User: How can an antibody grip a surface that mixes exposed hydrophobic side chains with acidic groups and bare loop backbone? My target is an SH3 domain-containing protein from Cyanophyceae.

Target: MPLAPKAANADLSDKQAAEERCVSFLPGTGSTGGFLTGRDLGSRINVRAGAGTHHLVRHQGRIGDEIDQLLDWGVAPDGSCWFKVRLTRSGIVGWVRSDFVELIPGPLDNL

Starting antibody Fv: VH: QVQLVQSGAEVKKPGASVKVSCKASGYPIALGTMHWVRQAPGQGLEWMGYIFPAVGITKYNEKFRGKATMTSDTSASTAYMELSSLRSDDTAVYYCARPGEHIYAFVYWGQGTTVTVSS VL: DIVMTQSPSTLSASVGDRVTITCKASQDIGKKLAWYQQKPGKAPKLLISDASKLQSGVPSRFSGSGSGTEFTLTISSLQPDDFATYFCQQYYTPPLTFGQGTKLEIK

Backbone model:
């Protein structure tokens, strides 16, 4: 296998690149609203205990469920971007992969 | 590939209403926001608001609240924007537009619908 | 509302020229700024998002820079196809707002 030093450096660079990409998905303010989305209207959206599919599912949301707060972001081991959100109706907090969230540029929480 | 096709040009008298349609293909309209943008002759672009069709939630630029009504028909893959109590200064090109995935700027645009209000 | 102010309003230039258009925001918008090109009778076309991210299919002679309140769009070597009106737009917070436009005329 060719590049042990490059692989070690590439691992750090890959994680840093994934984090920079994930940050670029965030709207302008820290507190922001949005909606859960998916590929099909019947999709259930897993809301998990942490960033990544290896974390337990706390709740299954539906397309159109409103998010009233973006709490955190993170990168899973596979490089995918995840958002920690609070669902408006249930008050449930959990992690959802970023492609299942449509964030609305802030400040929606500017009441 | 996402494509937005709007209804044709309209000529209306003051006091009338008009309903502009925006048919989407390549993407189910229920799965994201659809925005409306107006451009008066020789002028810049003004954001009017959006609809999220899966739940029918709308957000209006306050400037257009009461003037514009945004609706949708997800089974027809079509968004609508209705203008009421038309005045000559409502003459403009009206666009539907939508963001891309994680790009909040408008990646996809309809071709525009010209609404002319004249006596 | 965030006011976006472009300068100049009209710019005349020759093919091959380097062209710079400026956009000022009335408050700090970070990098949440887009640039659009619009040709007569056509819908706007997104060129650049996040102040500097060139969109797929847009020629590399287009570039954007800036953050905070001041932003620039640069065309490094003007081509005949670049005759158009250019708009900046903030998407930091609703209402989303556009600059008044810069009409680029080929001399």
């Amino acid at each position: 296998m060719p590049l042990a030093p490059k692989a070690a450096n590439a691992d750090l660079s890959d994680k840093q690149a994934a984090e920079e990409r994930c940050v670029s998905f965030l709207p302008g303010t820290g507190s922001t609203g949005g909606f859960l989305t998916g590929r099909d209207l019947g999709s259930r959206i897993n809301v998990r205990a942490g960033a990544g599919t290896h974390h337990l599912v706390r709740h299954q949301g539906r397309i159109g469920d409103e998010i009233d707060q973006l709490l955190d972001w993170g990168v899973a081991p596979d490089g995918s971007c995840w958002f920690k959100v609070r669902l408006t109706r249930s008050g449930i907090v959990g992690w959802v992969r970023s492609d299942f969230v449509e964030l609305i540029p802030g400040p929606l929480d500017n009441l | 590939q996402v494509q937005l096709v709007q209804s044709g040009a309209e000529v209306k008298k003051p006091g009338a209403s008009v309903k502009v349609s925006c048919k989407a293909s390549g993407y189910p309209i229920a799965l994201g926001t659809m925005h409306w943008v107006r451009q008066a002759p020789g002028q810049g672009l003004e954001w009017m608001g959006y609809i999220f069709p899966a739940v029918g939630i709308t957000k209006y630029n306050e400037k257009f609240r009461g003037k514009a009504t945004m609706t949708s028909d997800t089974s027809a893959s079509t968004a609508y924007m209705e203008l009421s109590s038309l005045r000559s200064d409502d003459t403009a090109v009206y666009y539907c537009a939508r963001p891309g995935e994680h790009i909040y700027a408008f990646v996809y645009w309809g071709q525009g619908t010209t609404v002319t209000v004249s006596s | 509302d965030i006011v976006m102010t472009q300068s100049p309003s009209t710019l005349s230039a020759s093919v091959g020229d380097r062209v710079t258009i400026t956009c000022k925001a009335s408050q700090d918008i970070g990098k949440k700024l887009a640039w659009y090109q619009q040709k007569p009778g056509k819908a706007p076309k997104l060129l650049i998002s996040d102040a500097s991210k060139l969109q797929s299919g847009v020629p590399s002679r287009f570039s954007g820079s800036g953050s905070g309140t001041e932003f620039t769009l640069t065309i490094s070597s003007l081509q005949p196809d670049d005759f158009a009106t250019y708009f900046c737009q903030q998407y930091y917070t609703p209402p989303l707002t556009f600059g008044q436009g810069t009409k680029l005329e080929i001399k």

Expert: It has to cover the greasy parts while replacing the hydrogen bonds that buried polar groups would make with water. Every structure and outcome here is computed, and none is measured. Numbering runs sequentially along each chain.

User: If we make heavy T33->A, do we lose affinity?

Expert: Yes, predicted affinity falls sharply against the starting design, our reference. In CDR-H1, this threonine hydrogen-bonds to target E102 through both backbone and side chain. Alanine lacks the hydroxyl, a likely cause, though the mutant has no reliable pose to inspect.

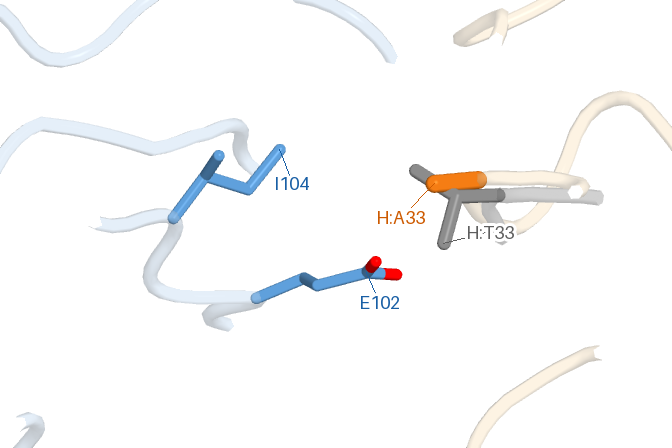
Heavy T33->A near target E102 and I104, with the old side chain gray, the new one orange and target residues blue. Dashes in these pictures mark polar contacts in a single prediction; the discussion ignores those that don't recur across predictions.

User: Does heavy T33->Y cost us anything?

Expert: Yes, much of the predicted binding is lost, and the pose is uncertain. Tyrosine has a hydroxyl, but its bulky ring probably holds it too far out to meet target E102 as threonine does.

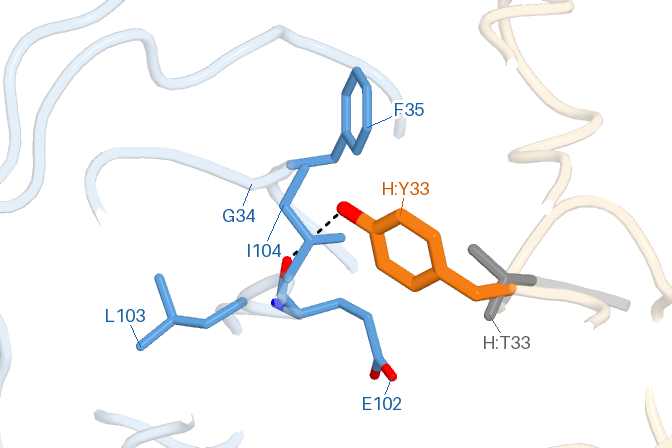
Heavy T33->Y near target F35, E102 and I104.

User: Might heavy H102->N be expected to bind more poorly?

Expert: Yes, poorer binding is expected. This CDR-H3 histidine rests against target F25 and hydrogen-bonds to target S98. The mutant cannot be placed confidently, but a small amide plausibly fails to replace the ring's packing.

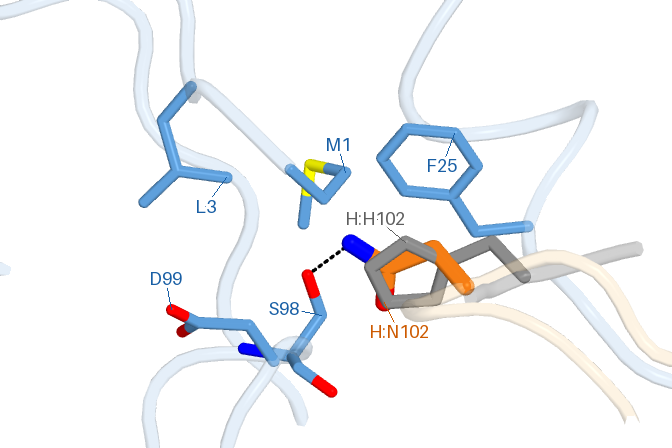
Heavy H102->N near target F25, S98 and D99.

User: Does heavy F52->Y weaken or strengthen the grip?

Expert: It greatly weakens the predicted grip. The CDR-H2 phenylalanine lies against target F35 and G64. An added hydroxyl may find neither room nor a partner there, although no dependable pose shows this.

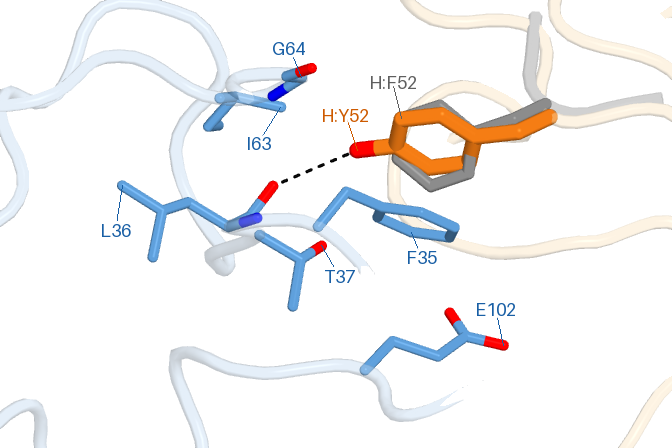
Heavy F52->Y near target F35, I63 and G64.

User: Is light T93->N an improvement or a regression?

Expert: Neither; it is predicted to match the reference, which stays. Both residues only graze target G106 and P107 from CDR-L3. Neighbouring light P94 gains contact with target G106, to no evident benefit.

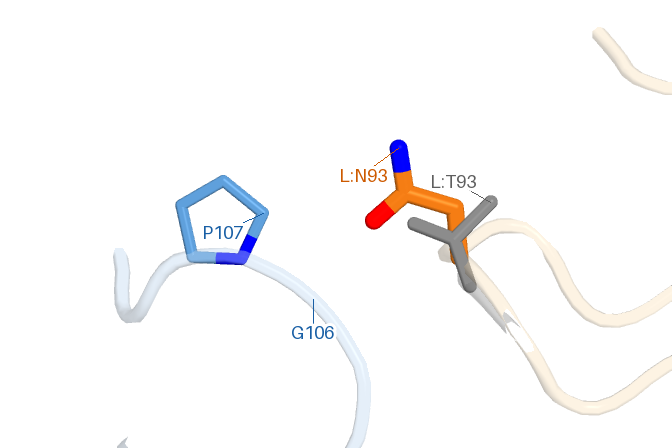
Light T93->N near target G106 and P107.

User: Does heavy E101->S enhance binding?

Expert: No, computed binding is essentially unaltered. The CDR-H3 glutamate sits near another negative charge, target D99, while serine makes no lasting contact. Any repulsion relieved seems to matter little.

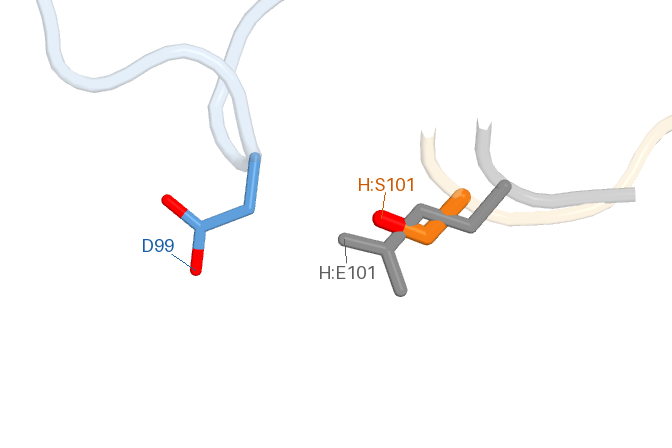
Heavy E101->S near target D99.

User: If we make heavy H102->K, do we lose affinity?

Expert: Yes, predicted affinity falls steeply, and no convincing pose emerges. Flexible, charged lysine presumably cannot reproduce histidine's fit against target F25 and S98. As with asparagine, donating hydrogen bonds appears insufficient.

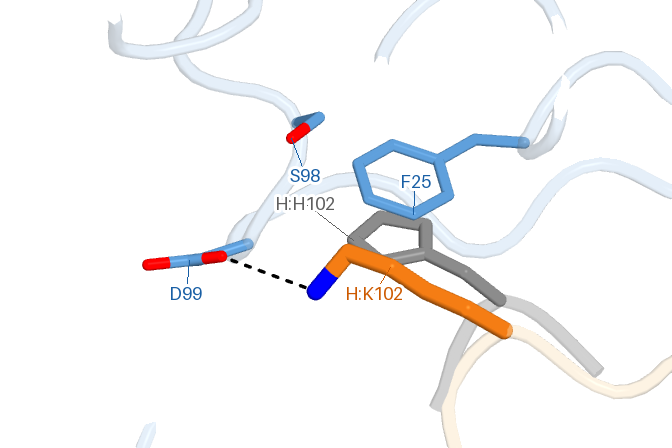
Heavy H102->K near target F25, S98 and D99.

User: Does light P94->L cost us any binding?

Expert: No, it gains a great deal of predicted binding, and this mutant becomes the reference. Proline only brushes target P105 and G106, whereas leucine reaches from CDR-L3 to target I104. Heavy F52 also picks up target I63. Burying more hydrophobic surface probably accounts for the gain.

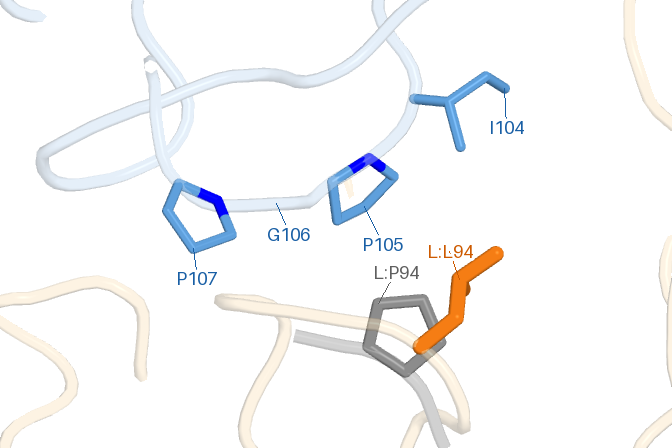
Light P94->L near target I104, P105 and G106.

User: Might heavy Y50->L bind more poorly?

Expert: No; binding is expected to be similar, so the reference stands. The CDR-H2 tyrosine covers target F35 and I104, while leucine scarcely reaches the latter. Some contacts elsewhere go too, but heavy V55 now meets target F35 and heavy K59 meets target I104, which may compensate.

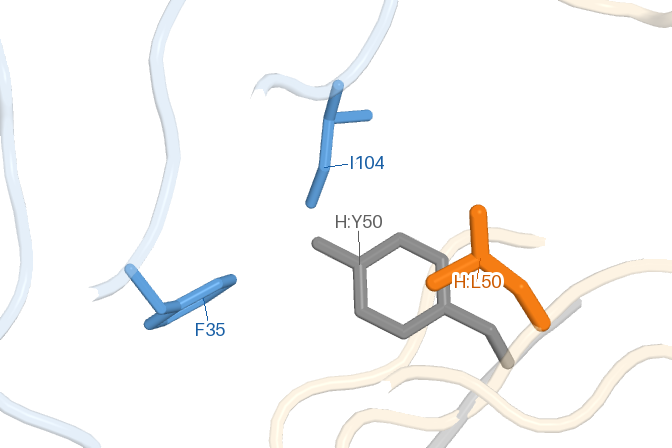
Heavy Y50->L near target F35 and I104.

User: Does heavy E101->G weaken or strengthen the grip?

Expert: It weakens the modelled grip. Glutamate hardly touches target D99 in this reference, and glycine makes no steady contact. Other contacts shift, with heavy Y50 leaving target I104 and heavy F52 leaving target I63. Since serine is tolerated in the starting design, glycine's flexibility is a likelier cause than the lost charge.

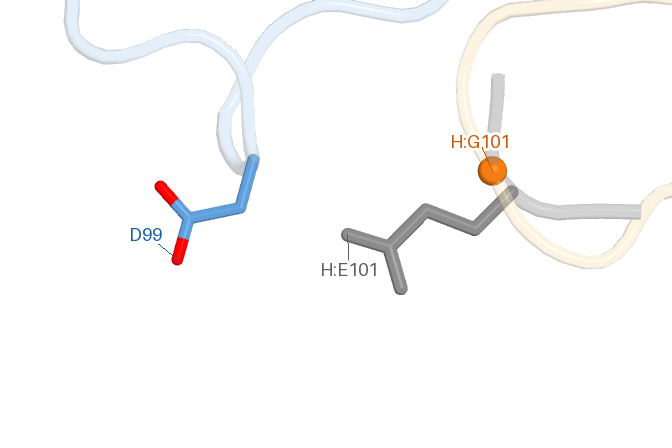
Heavy E101->G near target D99.

User: Is heavy T33->V an improvement or a regression?

Expert: A predicted regression. Valine is shaped like threonine and sits against target E102 and I104, but both hydrogen bonds to that glutamate disappear. Together with the alanine and tyrosine mutants, this suggests the site needs a hydroxyl on a short side chain.

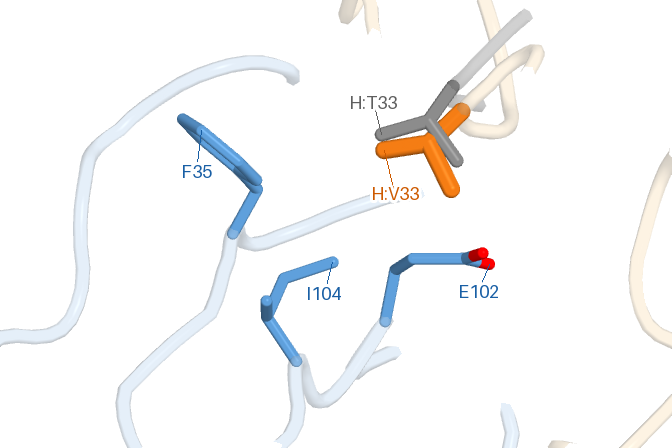
Heavy T33->V near target F35, E102 and I104.

User: Does heavy R98->N enhance binding?

Expert: No, it severely reduces predicted binding and leaves the pose unresolved. The arginine only skims target E102, so direct contact does not explain the loss. From the base of CDR-H3, it may support the loop's shape.

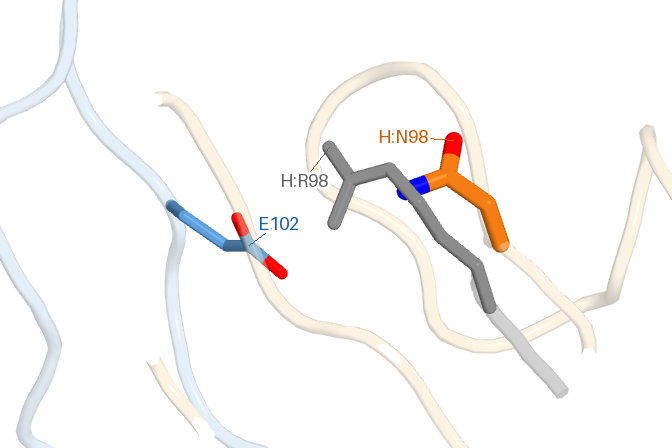
Heavy R98->N near target E102.

User: If we make heavy M34->L, do we lose affinity?

Expert: No, we gain predicted affinity, and the change joins light P94->L in the reference. Neither residue at this CDR-H1 position steadily touches the target. Heavy Y104 trades contact with target P27 for target I104 and a hydrogen bond to target E102, while heavy H102 loses its bond to the target S98 side chain. The effect looks indirect, perhaps through repacking beneath the loop. Those hydrogen-bond shifts also occur in mutants that do not improve, so they cannot explain it alone.

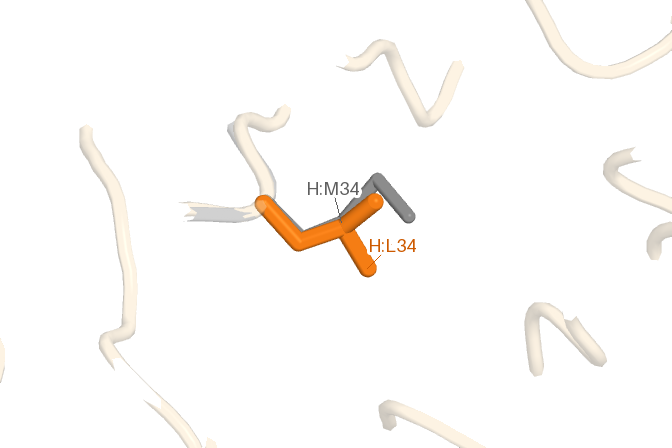
Heavy M34->L, with no target residue close enough to be drawn.

User: Does heavy Y50->W cost us anything?

Expert: No cost; computed binding holds, and the reference keeps tyrosine. Tryptophan covers the same target F35 and I104, though heavy I57 loses touch with target E66. With leucine also tolerated, this position seems to accept hydrophobic side chains of varied size.

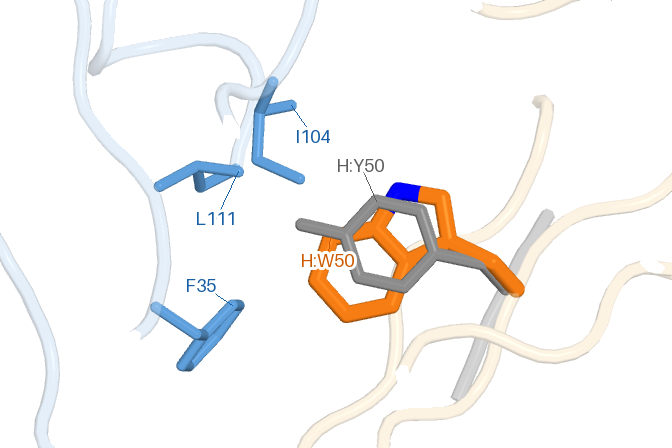
Heavy Y50->W near target F35, I104 and L111.

User: Might heavy V55->N bind more poorly?

Expert: No; it is expected to bind better, and becomes the reference. Valine in CDR-H2 simply leans on target G64. Asparagine hydrogen-bonds to that glycine's backbone and lies against target F35, so it probably satisfies a polar group that valine can only cover.

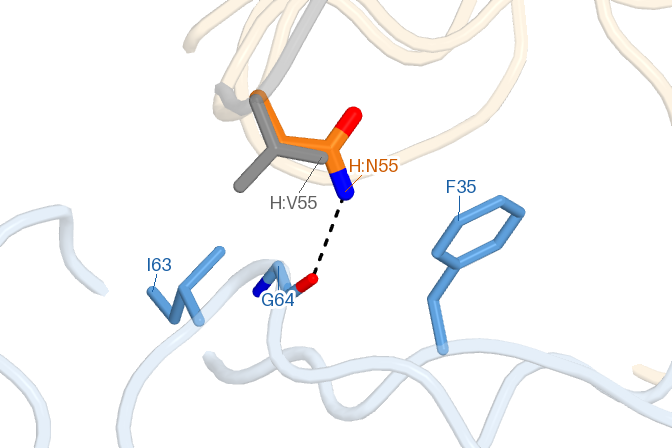
Heavy V55->N near target F35, I63 and G64.

User: Does heavy N55->I weaken or strengthen the grip?

Expert: It greatly weakens the predicted grip, so asparagine stays. Isoleucine touches target F35 and G64, but the backbone hydrogen bond goes, as does the contact between heavy I57 and target E66. Like valine, it suggests that hydrophobic bulk is a poor substitute for the amide.

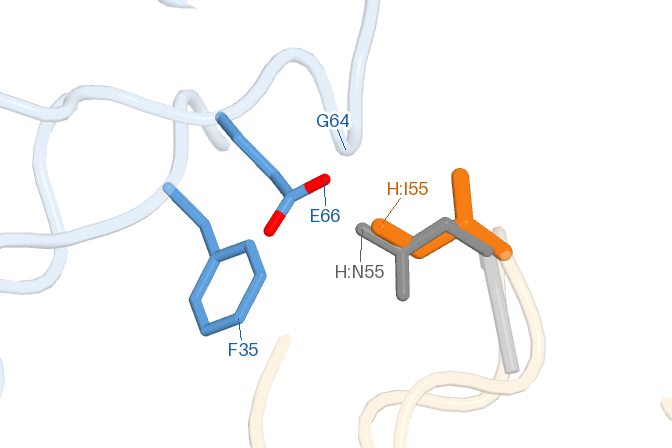
Heavy N55->I near target F35, G64 and E66.

User: Is light T93->V an improvement or a regression?

Expert: Neither; it is predicted to perform on par and is not carried forward. In this reference, threonine hydrogen-bonds to the backbone of target G106 and L108. Valine instead nestles against target P107 and L108, while light L94 gains a backbone hydrogen bond to target G106, plausibly balancing the exchange.

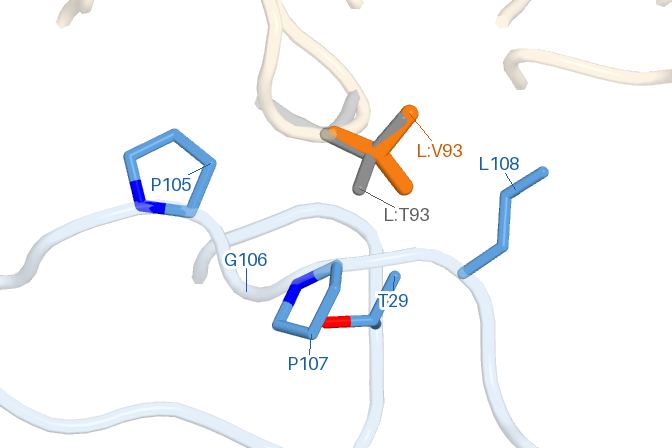
Light T93->V near target G106, P107 and L108.

User: Which design ranks best overall?

Expert: The one combining light P94->L, heavy M34->L and heavy V55->N. It is predicted to bind far better than the start, with a confidently modelled interface.

Its sequence: VH: QVQLVQSGAEVKKPGASVKVSCKASGYPIALGTLHWVRQAPGQGLEWMGYIFPANGITKYNEKFRGKATMTSDTSASTAYMELSSLRSDDTAVYYCARPGEHIYAFVYWGQGTTVTVSS VL: DIVMTQSPSTLSASVGDRVTITCKASQDIGKKLAWYQQKPGKAPKLLISDASKLQSGVPSRFSGSGSGTEFTLTISSLQPDDFATYFCQQYYTLPLTFGQGTKLEIK

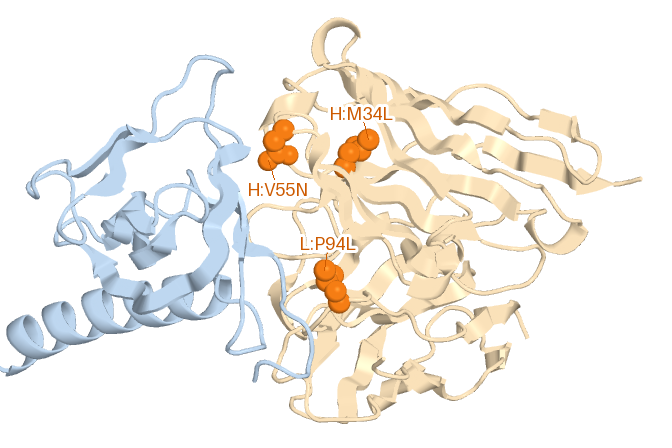
The whole final complex, with the target pale blue, the binder pale orange and side chains that differ from the start as orange spheres.

User: What does this target want from a binder?

Expert: The predictions favor hydrophobic cover with precisely placed polar partners. For cover, they favor phenylalanine at heavy 52 against target F35, I63 and G64, and leucine at light 94, which reaches target I104 when introduced and target P105 in the final complex. For polar partners, they favor threonine at heavy 33 for target E102, asparagine at heavy 55 for the target G64 backbone, and histidine at heavy 102 against target F25 and S98. Behind the interface, they prefer leucine at heavy 34 and arginine at heavy 98.

Heavy 50 and light 93 tolerate the substitutions tried. The predictions argue against removing or displacing the hydroxyl at heavy 33, adding one at heavy 52, placing a branched hydrophobic residue at heavy 55, putting glycine at heavy 101, or giving up the ring at heavy 102.